# Designing a minibinder for a Streptomyces DUF3168 domain-containing protein

Target sequence: MDGRVVALGTQATIISGTARSCGLGAIPLSTATPTGAALPYTVLYDLGQIPSGAPFGDPASEAAVLVQVTSYASTADIALATADKVRRAFLQRNAADTDWAFPITLTGYKVIGRESDREDGLGLSGSNYSYVQRFKLHVSTSS

Starting binder sequence: SREDAALMRGILANYGGKFSKRDIDEIMREFEGFSIEQQIQLWAAFVEANPKKDHLEVMVRIIRAARRNQ

Structure prediction before any mutation:
């Protein structure tokens, strides 16, 4: 899978679900906006892929993509609340229970499954609280 | 790129029905010259602002303010 496409689409979903900035592999700083990122914010890390195509088909037609999302906040309460919004962004179902509440848009791919991998919980990162979560996305090529 | 543009259009289209197709076309024209990474950061600024109305105007204002600072 194109890891760049998966990362960018996933980053957008985290932004939508938390209503806060999300950085890709770094804190969300930008010289293209009038303001830098304020706490709380998140950082998305791509942790790699496990290809899983059909035995007699395209071996790269599906993959499990592991991602980490670290929530940062000035207080423990806000870090926990931000992490809950991240969890809901990935795993919450819509009210009708027919789909996920927050779509993940991937050009040329589709997310066919989502699950929590693990949570490392609340910690400190310098003077800020952090909350580390890992998710697994099952991604297929779009037809 | 064409793939990046399709990605950003999809992101805008999936955001709570706040943008029509015509709105998205205008936003994509305003995004010219910005990388996809910058476009996502500008869109994040819009989401954080959480406007109650005039979504296109607010989005365009954010993009144009960023352009002035380049």
């Amino acid at each position: 899978m194109d890891g760049r496409v998966v990362a960018l689409g996933t980053q957008a979903t985290i932004i939508s679900g938390t209503a806060r900035s999300c950085g890709l592999g770094a804190i969300p700083l930008s010289t293209a906006t009038p303001t830098g990122a304020a706490l709380p914010y998140t950082v998305l890390y791509d942790l790699g892929q496990i290809p899983s195509g059909a035995p007699f088909g395209d071996p790269a037609s599906e993959a499990a993509v592991l991602v980490q999302v670290t929530s940062y906040a000035s207080t423990a309460d806000i870090a926990l609340a931000t992490a809950d919004k991240v969890r809901r962004a990935f795993l919450q179902r819509n009210a009708a229970d027919t789909d996920w509440a927050f779509p993940i848009t991937l050009t040329g791919y589709k997310v066919i499954g989502r699950e929590s991998d693990r949570e490392d919980g609340l910690g400190l990162s310098g003077s800020n609280y952090s909350y580390v979560q890992r998710f697994k996305l099952h991604v297929s090529t779009s037809s | 790129s064409r793939e990046d543009a399709a990605l950003m259009r999809g992101i805008l289209a999936n955001y709570g029905g706040k943008f029509s197709k015509r709105d998205i076309d205008e936003i994509m024209r305003e995004f010219e010259g910005f990388s996809i990474e910058q476009q996502i950061q500008l869109w994040a600024a819009f989401v954080e602002a959480n406007p109650k109305k005039d979504h296109l105007e607010v989005m365009v204002r954010i993009i144009r303010a960023a352009r002035r600072n380049q």

All structures and outcomes here are computed predictions of the binding interface, not measurements.

## Round 1

Q: The binder's Y15, in a loop, rests against target S16, and its A44, in helix 3, against target I15. Should I expect Y to Q at position 15 and A to L at position 44 to leave binding intact, or change it?

A: Change it, much for the worse: the prediction cannot place this variant reliably. Leucine may crowd a spot suited to alanine, but either edit could be responsible. The starting design remains the current lead.

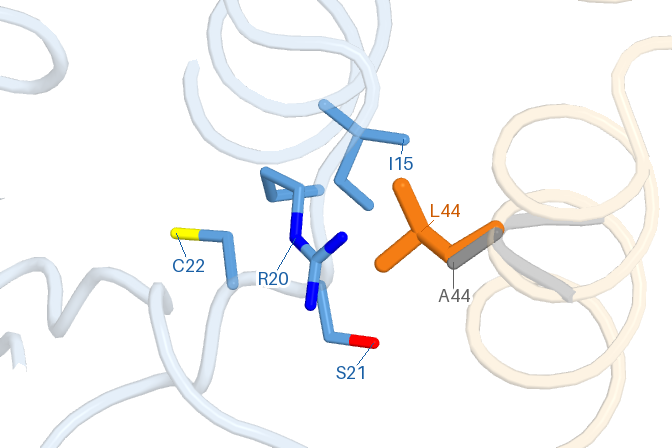
The edit A to L at position 44, overlaid on the earlier pose near target I15, R20, S21 and C22, with the old side chain gray, the new one orange and target residues blue. Dashes in these pictures mark polar contacts in a single prediction; some don't hold up in repeat predictions, and the text doesn't count them.

## Round 2

Q: Binder I11, in helix 1, meets target A12, while L42, in helix 3, has no steady partner. Would I to M at position 11 and L to Y at position 42 be a step backward?

A: Yes, predicted binding worsens sharply. M11 still meets target A12 and Y42 reaches target T31, but binder L7 loses target T105. Flexible methionine may support its neighbors less well than isoleucine.

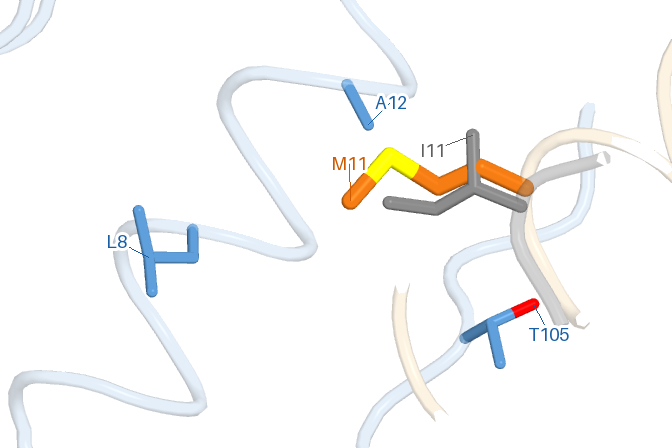
I to M at position 11, with target L8, A12 and T105.

## Round 3

Q: Binder Y15 lies against target S16, and E37, in helix 3, only grazes target R4. Do Y to R at position 15 and E to D at position 37 hurt binding?

A: Yes, they hurt predicted binding badly, and no dependable pose emerges. Position 15 may prefer a ring to a flexible chain, though neither replacement so far comes alone.

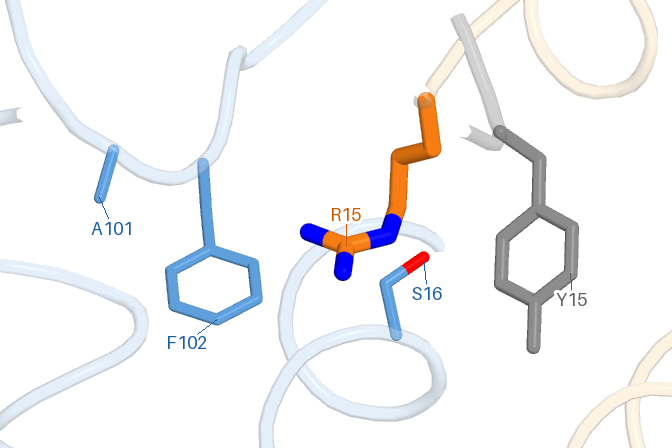
Y to R at position 15, with target S16, A101 and F102.

## Round 4

Q: Binder G10, in helix 1, brushes target T105. Binder E48, in helix 3, leans on target R20 and hydrogen-bonds to target S21. Would G to E at position 10 and E to R at position 48 help or hurt?

A: Hurt, severely, in the prediction, which leaves the pose uncertain. Arginine could repel target R20, or glutamate could be too bulky at position 10.

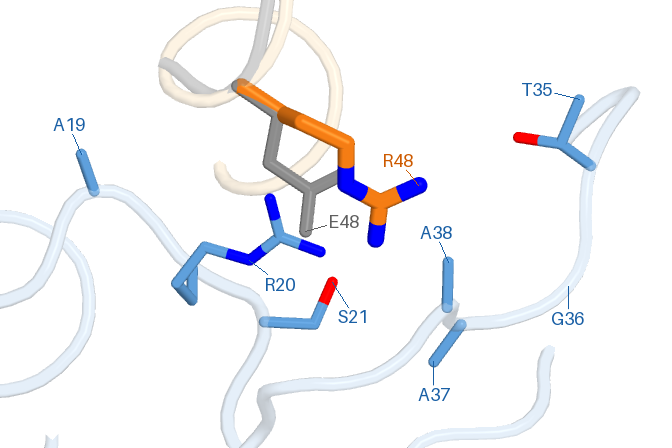
E to R at position 48, overlaid on the earlier pose near target A19, R20 and S21.

## Round 5

Q: Binder L7, in helix 1, touches target L8 and T105, and its backbone hydrogen-bonds to target T107. The binder's loop residue F34 has no steady partner. Should I expect L to Q at position 7 and F to L at position 34 to preserve binding, or change it?

A: Change it, with a steep predicted decline and no trustworthy pose. Either edit might be the cause, since even a residue without target contacts can support the binder's fold.

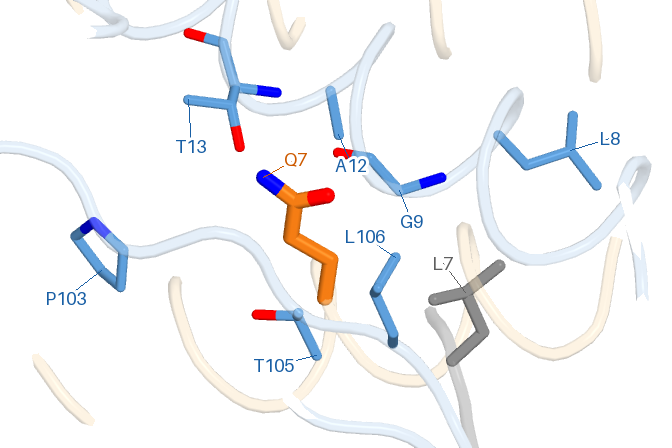
L to Q at position 7, overlaid on the earlier pose near target L8, T105 and L106.

## Round 6

Q: Binder L7 sits against target L8 and T105, and binder E48 engages target R20 and S21. Would L to Q at position 7, now with E to Q at position 48, be a step backward?

A: No, a predicted step forward, and this becomes the current lead. Q7 keeps the backbone bond to target T107, and its amide hydrogen-bonds to the backbone of target V5 and T105, which leucine's side chain cannot do. Q48 only skims target A19 and R20, so Q7 is the likelier source of the gain. That also casts suspicion on L34 in round 5.

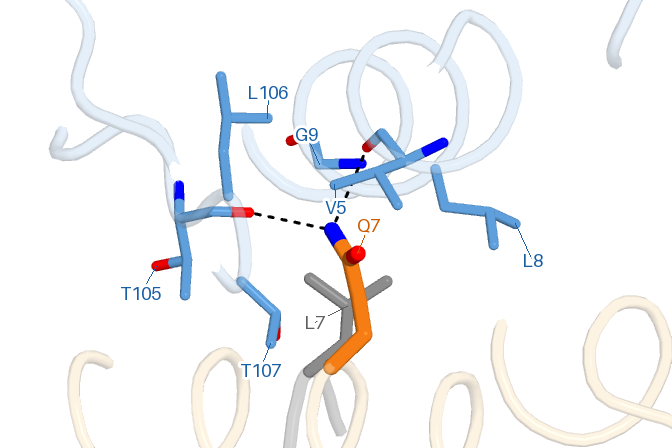
L to Q at position 7, with target V5, L8, T105 and T107.

## Round 7

Q: Neither binder R22, in helix 2, nor N69, in helix 4, steadily contacts the target. Do R to K at position 22 and N to R at position 69 hurt binding?

A: No, they help predicted binding, and both join the current lead. K22 still has no partner, but R69 hydrogen-bonds to the backbone of target A32 and rests against target P34. Binder Q7 also gains bonds to target T107, and binder F34 meets target T31. Arginine's reach may contribute, though it is not tested separately.

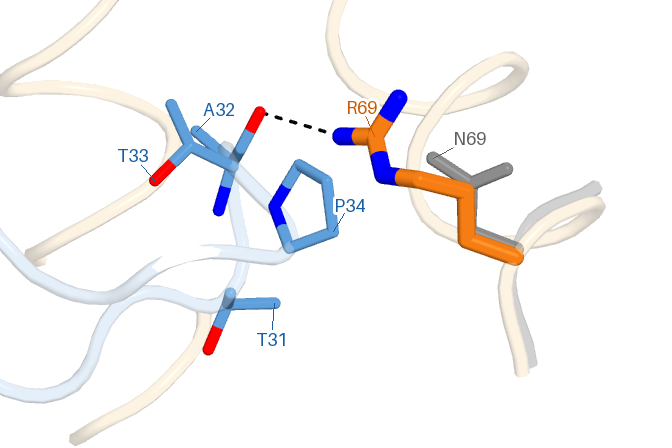
N to R at position 69, with target T31, A32, T33 and P34.

## Round 8

Q: Binder Q7 hydrogen-bonds to target T105 and T107, and binder R69 holds target A32 and P34. Would Q to K at position 7 and R to Y at position 69 help or hurt?

A: Hurt, by a wide predicted margin, with no reliable placement. Lysine cannot accept hydrogen bonds and may bury a charge beside target L8. Tyrosine's share is unknown.

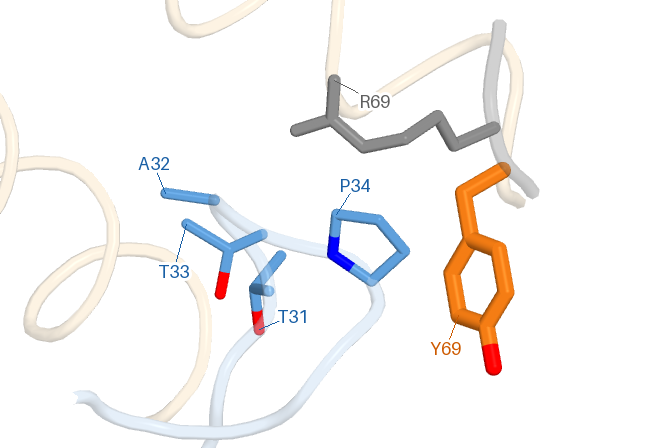
R to Y at position 69, overlaid on the earlier pose near target T31, A32, T33 and P34.

## Round 9

Q: Binder Q7 bonds to target T105 and T107, and N14, also in helix 1, bonds to target T105. Should I expect Q to L at position 7 and N to H at position 14 to leave binding intact, or change it?

A: Change it, greatly for the worse in the model. L7 only brushes the target, H14 touches target T105 without bonding, and contacts with target S16 and T31 fade. Losing the amides probably loosens helix 1.

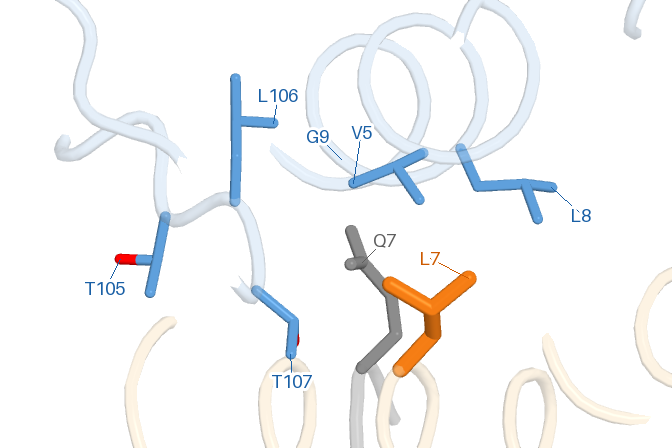
Q to L at position 7, with target V5, L8, T105 and T107.

## Round 10

Q: Binder Q7 bonds to target T105 and T107, while I36, in helix 3, covers target L8. Would Q to E at position 7 and I to Y at position 36 be a step backward?

A: Yes, predicted binding falls steeply and the pose is unresolved. Glutamate has glutamine's shape but cannot donate hydrogen bonds to backbone carbonyls. Tyrosine may also crowd target L8.

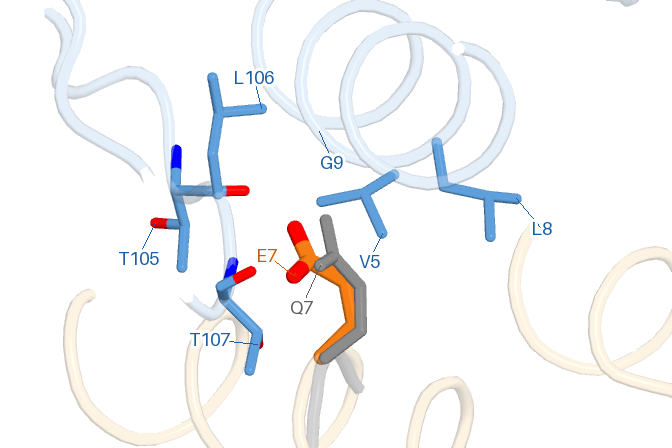
Q to E at position 7, overlaid on the earlier pose near target V5, L8, T105 and T107.

## Round 11

Q: Binder D4, in helix 1, forms a salt bridge with target R4, and binder Q7 bonds to target T105 and T107. Do D to E at position 4 and Q to M at position 7 hurt binding?

A: Yes, the predicted loss is large. E4 keeps the salt bridge. M7 touches target V5 and L8 but retains only its backbone bond to target T107, and several binder residues leave target T31. Nonpolar contact seems a poor substitute for the amide.

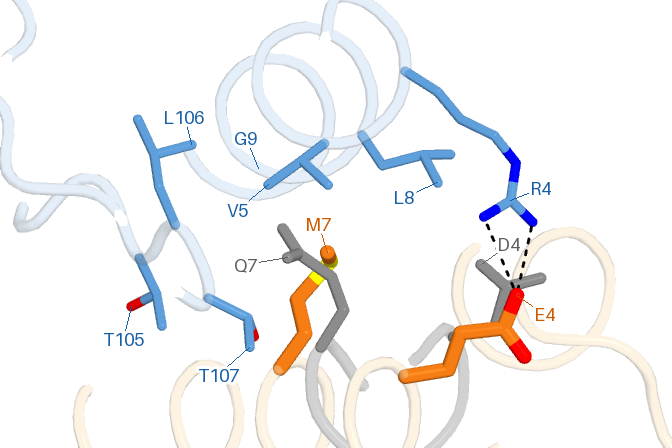
D to E at position 4 and Q to M at position 7, with target R4, V5, L8 and T107.

## Round 12

Q: Binder G10 grazes target T105, and binder Y15 touches target S16. Would G to A at position 10 and Y to H at position 15 help or hurt?

A: Help, the prediction says, and both enter the current lead. H15 nestles against target A12, T13 and P103 and hydrogen-bonds to target S16. Binder I11 and I40 gain target L8, although Q7 gives up its bonds to target T107. The smaller polar ring probably fits better, while A10, still hardly in contact, may steady helix 1.

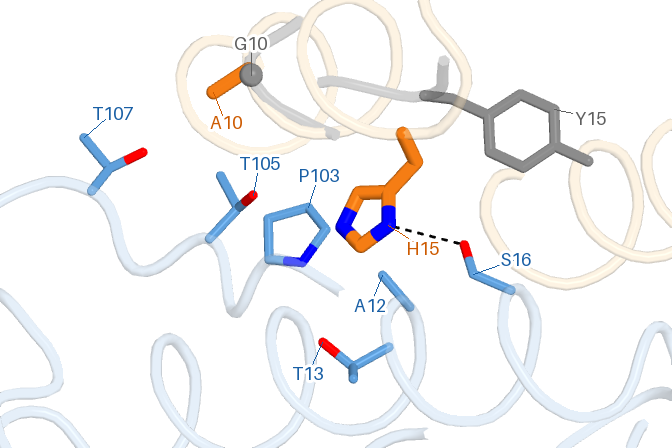
G to A at position 10 and Y to H at position 15, with target A12, T13, S16, P103 and T105.

## Round 13

Q: Binder Q48 skims target A19 and R20, and binder R69 now bonds to the backbone of target T31. Should I expect Q to E at position 48 and R to N at position 69 to preserve binding, or change it?

A: Preserve it: predicted binding is about level, so the current lead stays. E48 forms a salt bridge with target R20, while N69 loses contact and binder Q41 leaves target L29. The effects may cancel, or both positions may matter little.

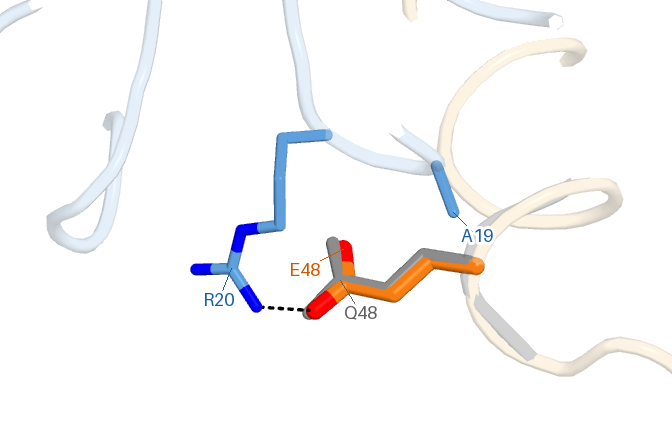
Q to E at position 48, with target A19 and R20.

## Round 14

Q: Binder Q7 bonds to the backbone of target V5 and T105, and W43, in helix 3, covers target A12 and I15. Would Q to L at position 7 and W to F at position 43 be a step backward?

A: Yes, a large one in the prediction. L7 keeps only target L8, F43 only target I15, and binder I11 and H15 lose contacts too. A new salt bridge from binder E37 to target R4 apparently cannot offset the lost hydrogen bonds and smaller ring.

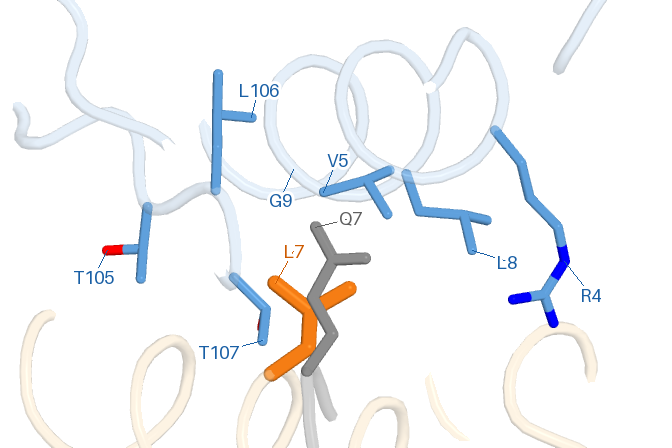
Q to L at position 7, with target V5, L8, T105 and T107.

## Round 15

Q: Binder Q7 links target V5 and T105, and binder I11 touches target L8, A12 and T105. Do Q to N at position 7 and I to L at position 11 hurt binding?

A: Yes, modelled binding suffers greatly. N7 bonds only to target T107, L11 keeps only target A12, and binder I40 loses target L8 and A12. Asparagine may be too short, and leucine may branch in the wrong place.

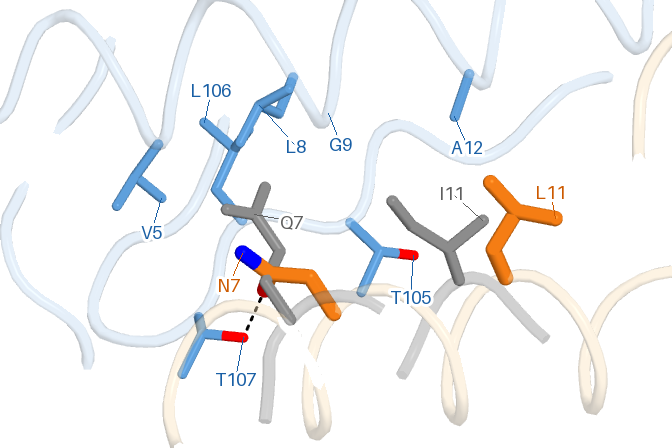
Q to N at position 7 and I to L at position 11, with target V5, L8, A12, T105 and T107.

## Round 16

Q: Binder N14 hydrogen-bonds to target T105, and binder I36 rests against target L8. Would N to Q at position 14 and I to L at position 36 help or hurt?

A: Hurt, with a large predicted drop. Both new residues keep those contacts, yet binder Q7 loses target V5 and binder I11 loses target L8. Small shape changes may shift helix 1, but the contacts do not reveal which edit matters.

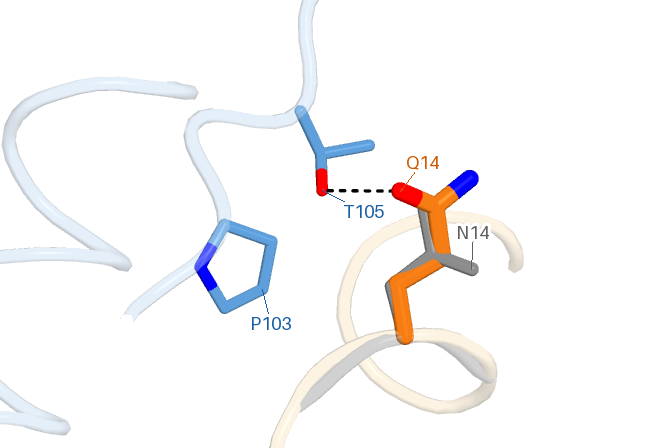
N to Q at position 14, with target P103 and T105.

## Round 17

Q: Binder A44 meets target I15, and A66, in helix 4, meets target T31. Should I expect A to W at position 44 and A to H at position 66 to leave binding intact, or change it?

A: Change it, far for the worse, with no convincing predicted pose. As in round 1, enlarging A44 may push the surfaces apart, though H66 could do so too.

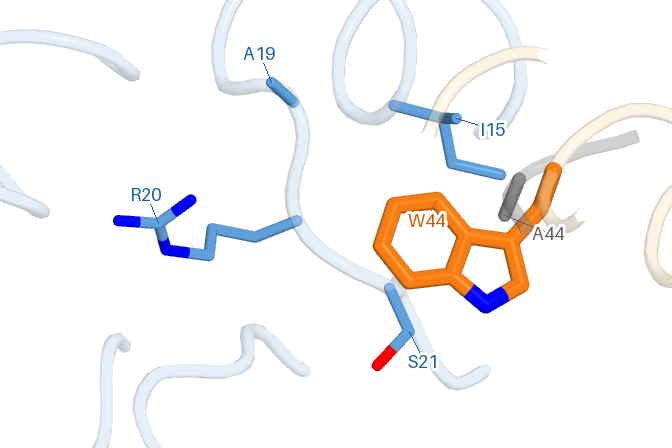
A to W at position 44, with target I15, A19, R20 and S21.

## Round 18

Q: Binder D4 pairs with target R4, and binder H15 touches target A12, T13 and P103 while bonding to target S16. Would D to W at position 4 and H to Y at position 15 be a step backward?

A: Yes, predicted binding worsens greatly. W4 spreads over target R4, V5 and L8 without the salt bridge, and Y15 merely brushes target S16. Both losses probably count.

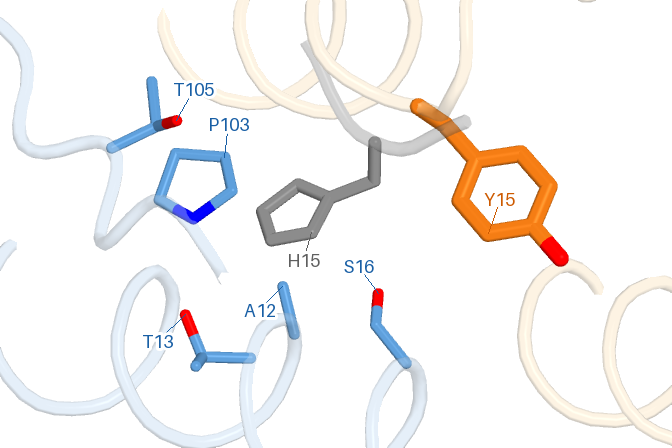
H to Y at position 15, with target A12, T13, S16 and P103.

## What this target wants

The best design comes from round 12. Its predicted binding is far better than the start's, and its interface is modelled with confidence. It carries Q7, A10, H15, K22, Q48 and R69.

Final binder sequence: SREDAAQMRAILANHGGKFSKKDIDEIMREFEGFSIEQQIQLWAAFVQANPKKDHLEVMVRIIRAARRRQ

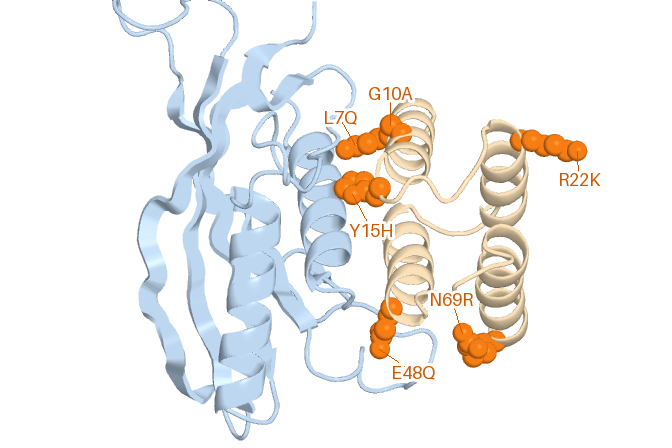
The whole final complex, with the target pale blue, the binder pale orange and side chains that differ from the start as orange spheres.

Edits always come in pairs, so preferences at single positions are inferences. Along the binder's helix 1, the predictions favor an acidic D4 facing target R4, a neutral amide of glutamine's length at position 7 for the backbone of target V5 and T105, and the shorter N14 for target T105. In the following loop, they favor the compact polar ring of H15 beside target S16 and P103.

They also favor a closely fitted nonpolar center: binder I11, I36, I40, W43, A44 and V47 over target L8, A12, I15 and A19. At the edge, binder Q41, L42, A66 and R69 meet target C22, L29 and T31, with positions 48 and 69 appearing more forgiving.

The predictions argue against charged, nonpolar or shorter replacements for binder Q7, bulk at position 44, and arginine facing target R20. Even conservative edits to binder F34, I11, N14, I36 and W43 appear only in designs predicted to bind far worse.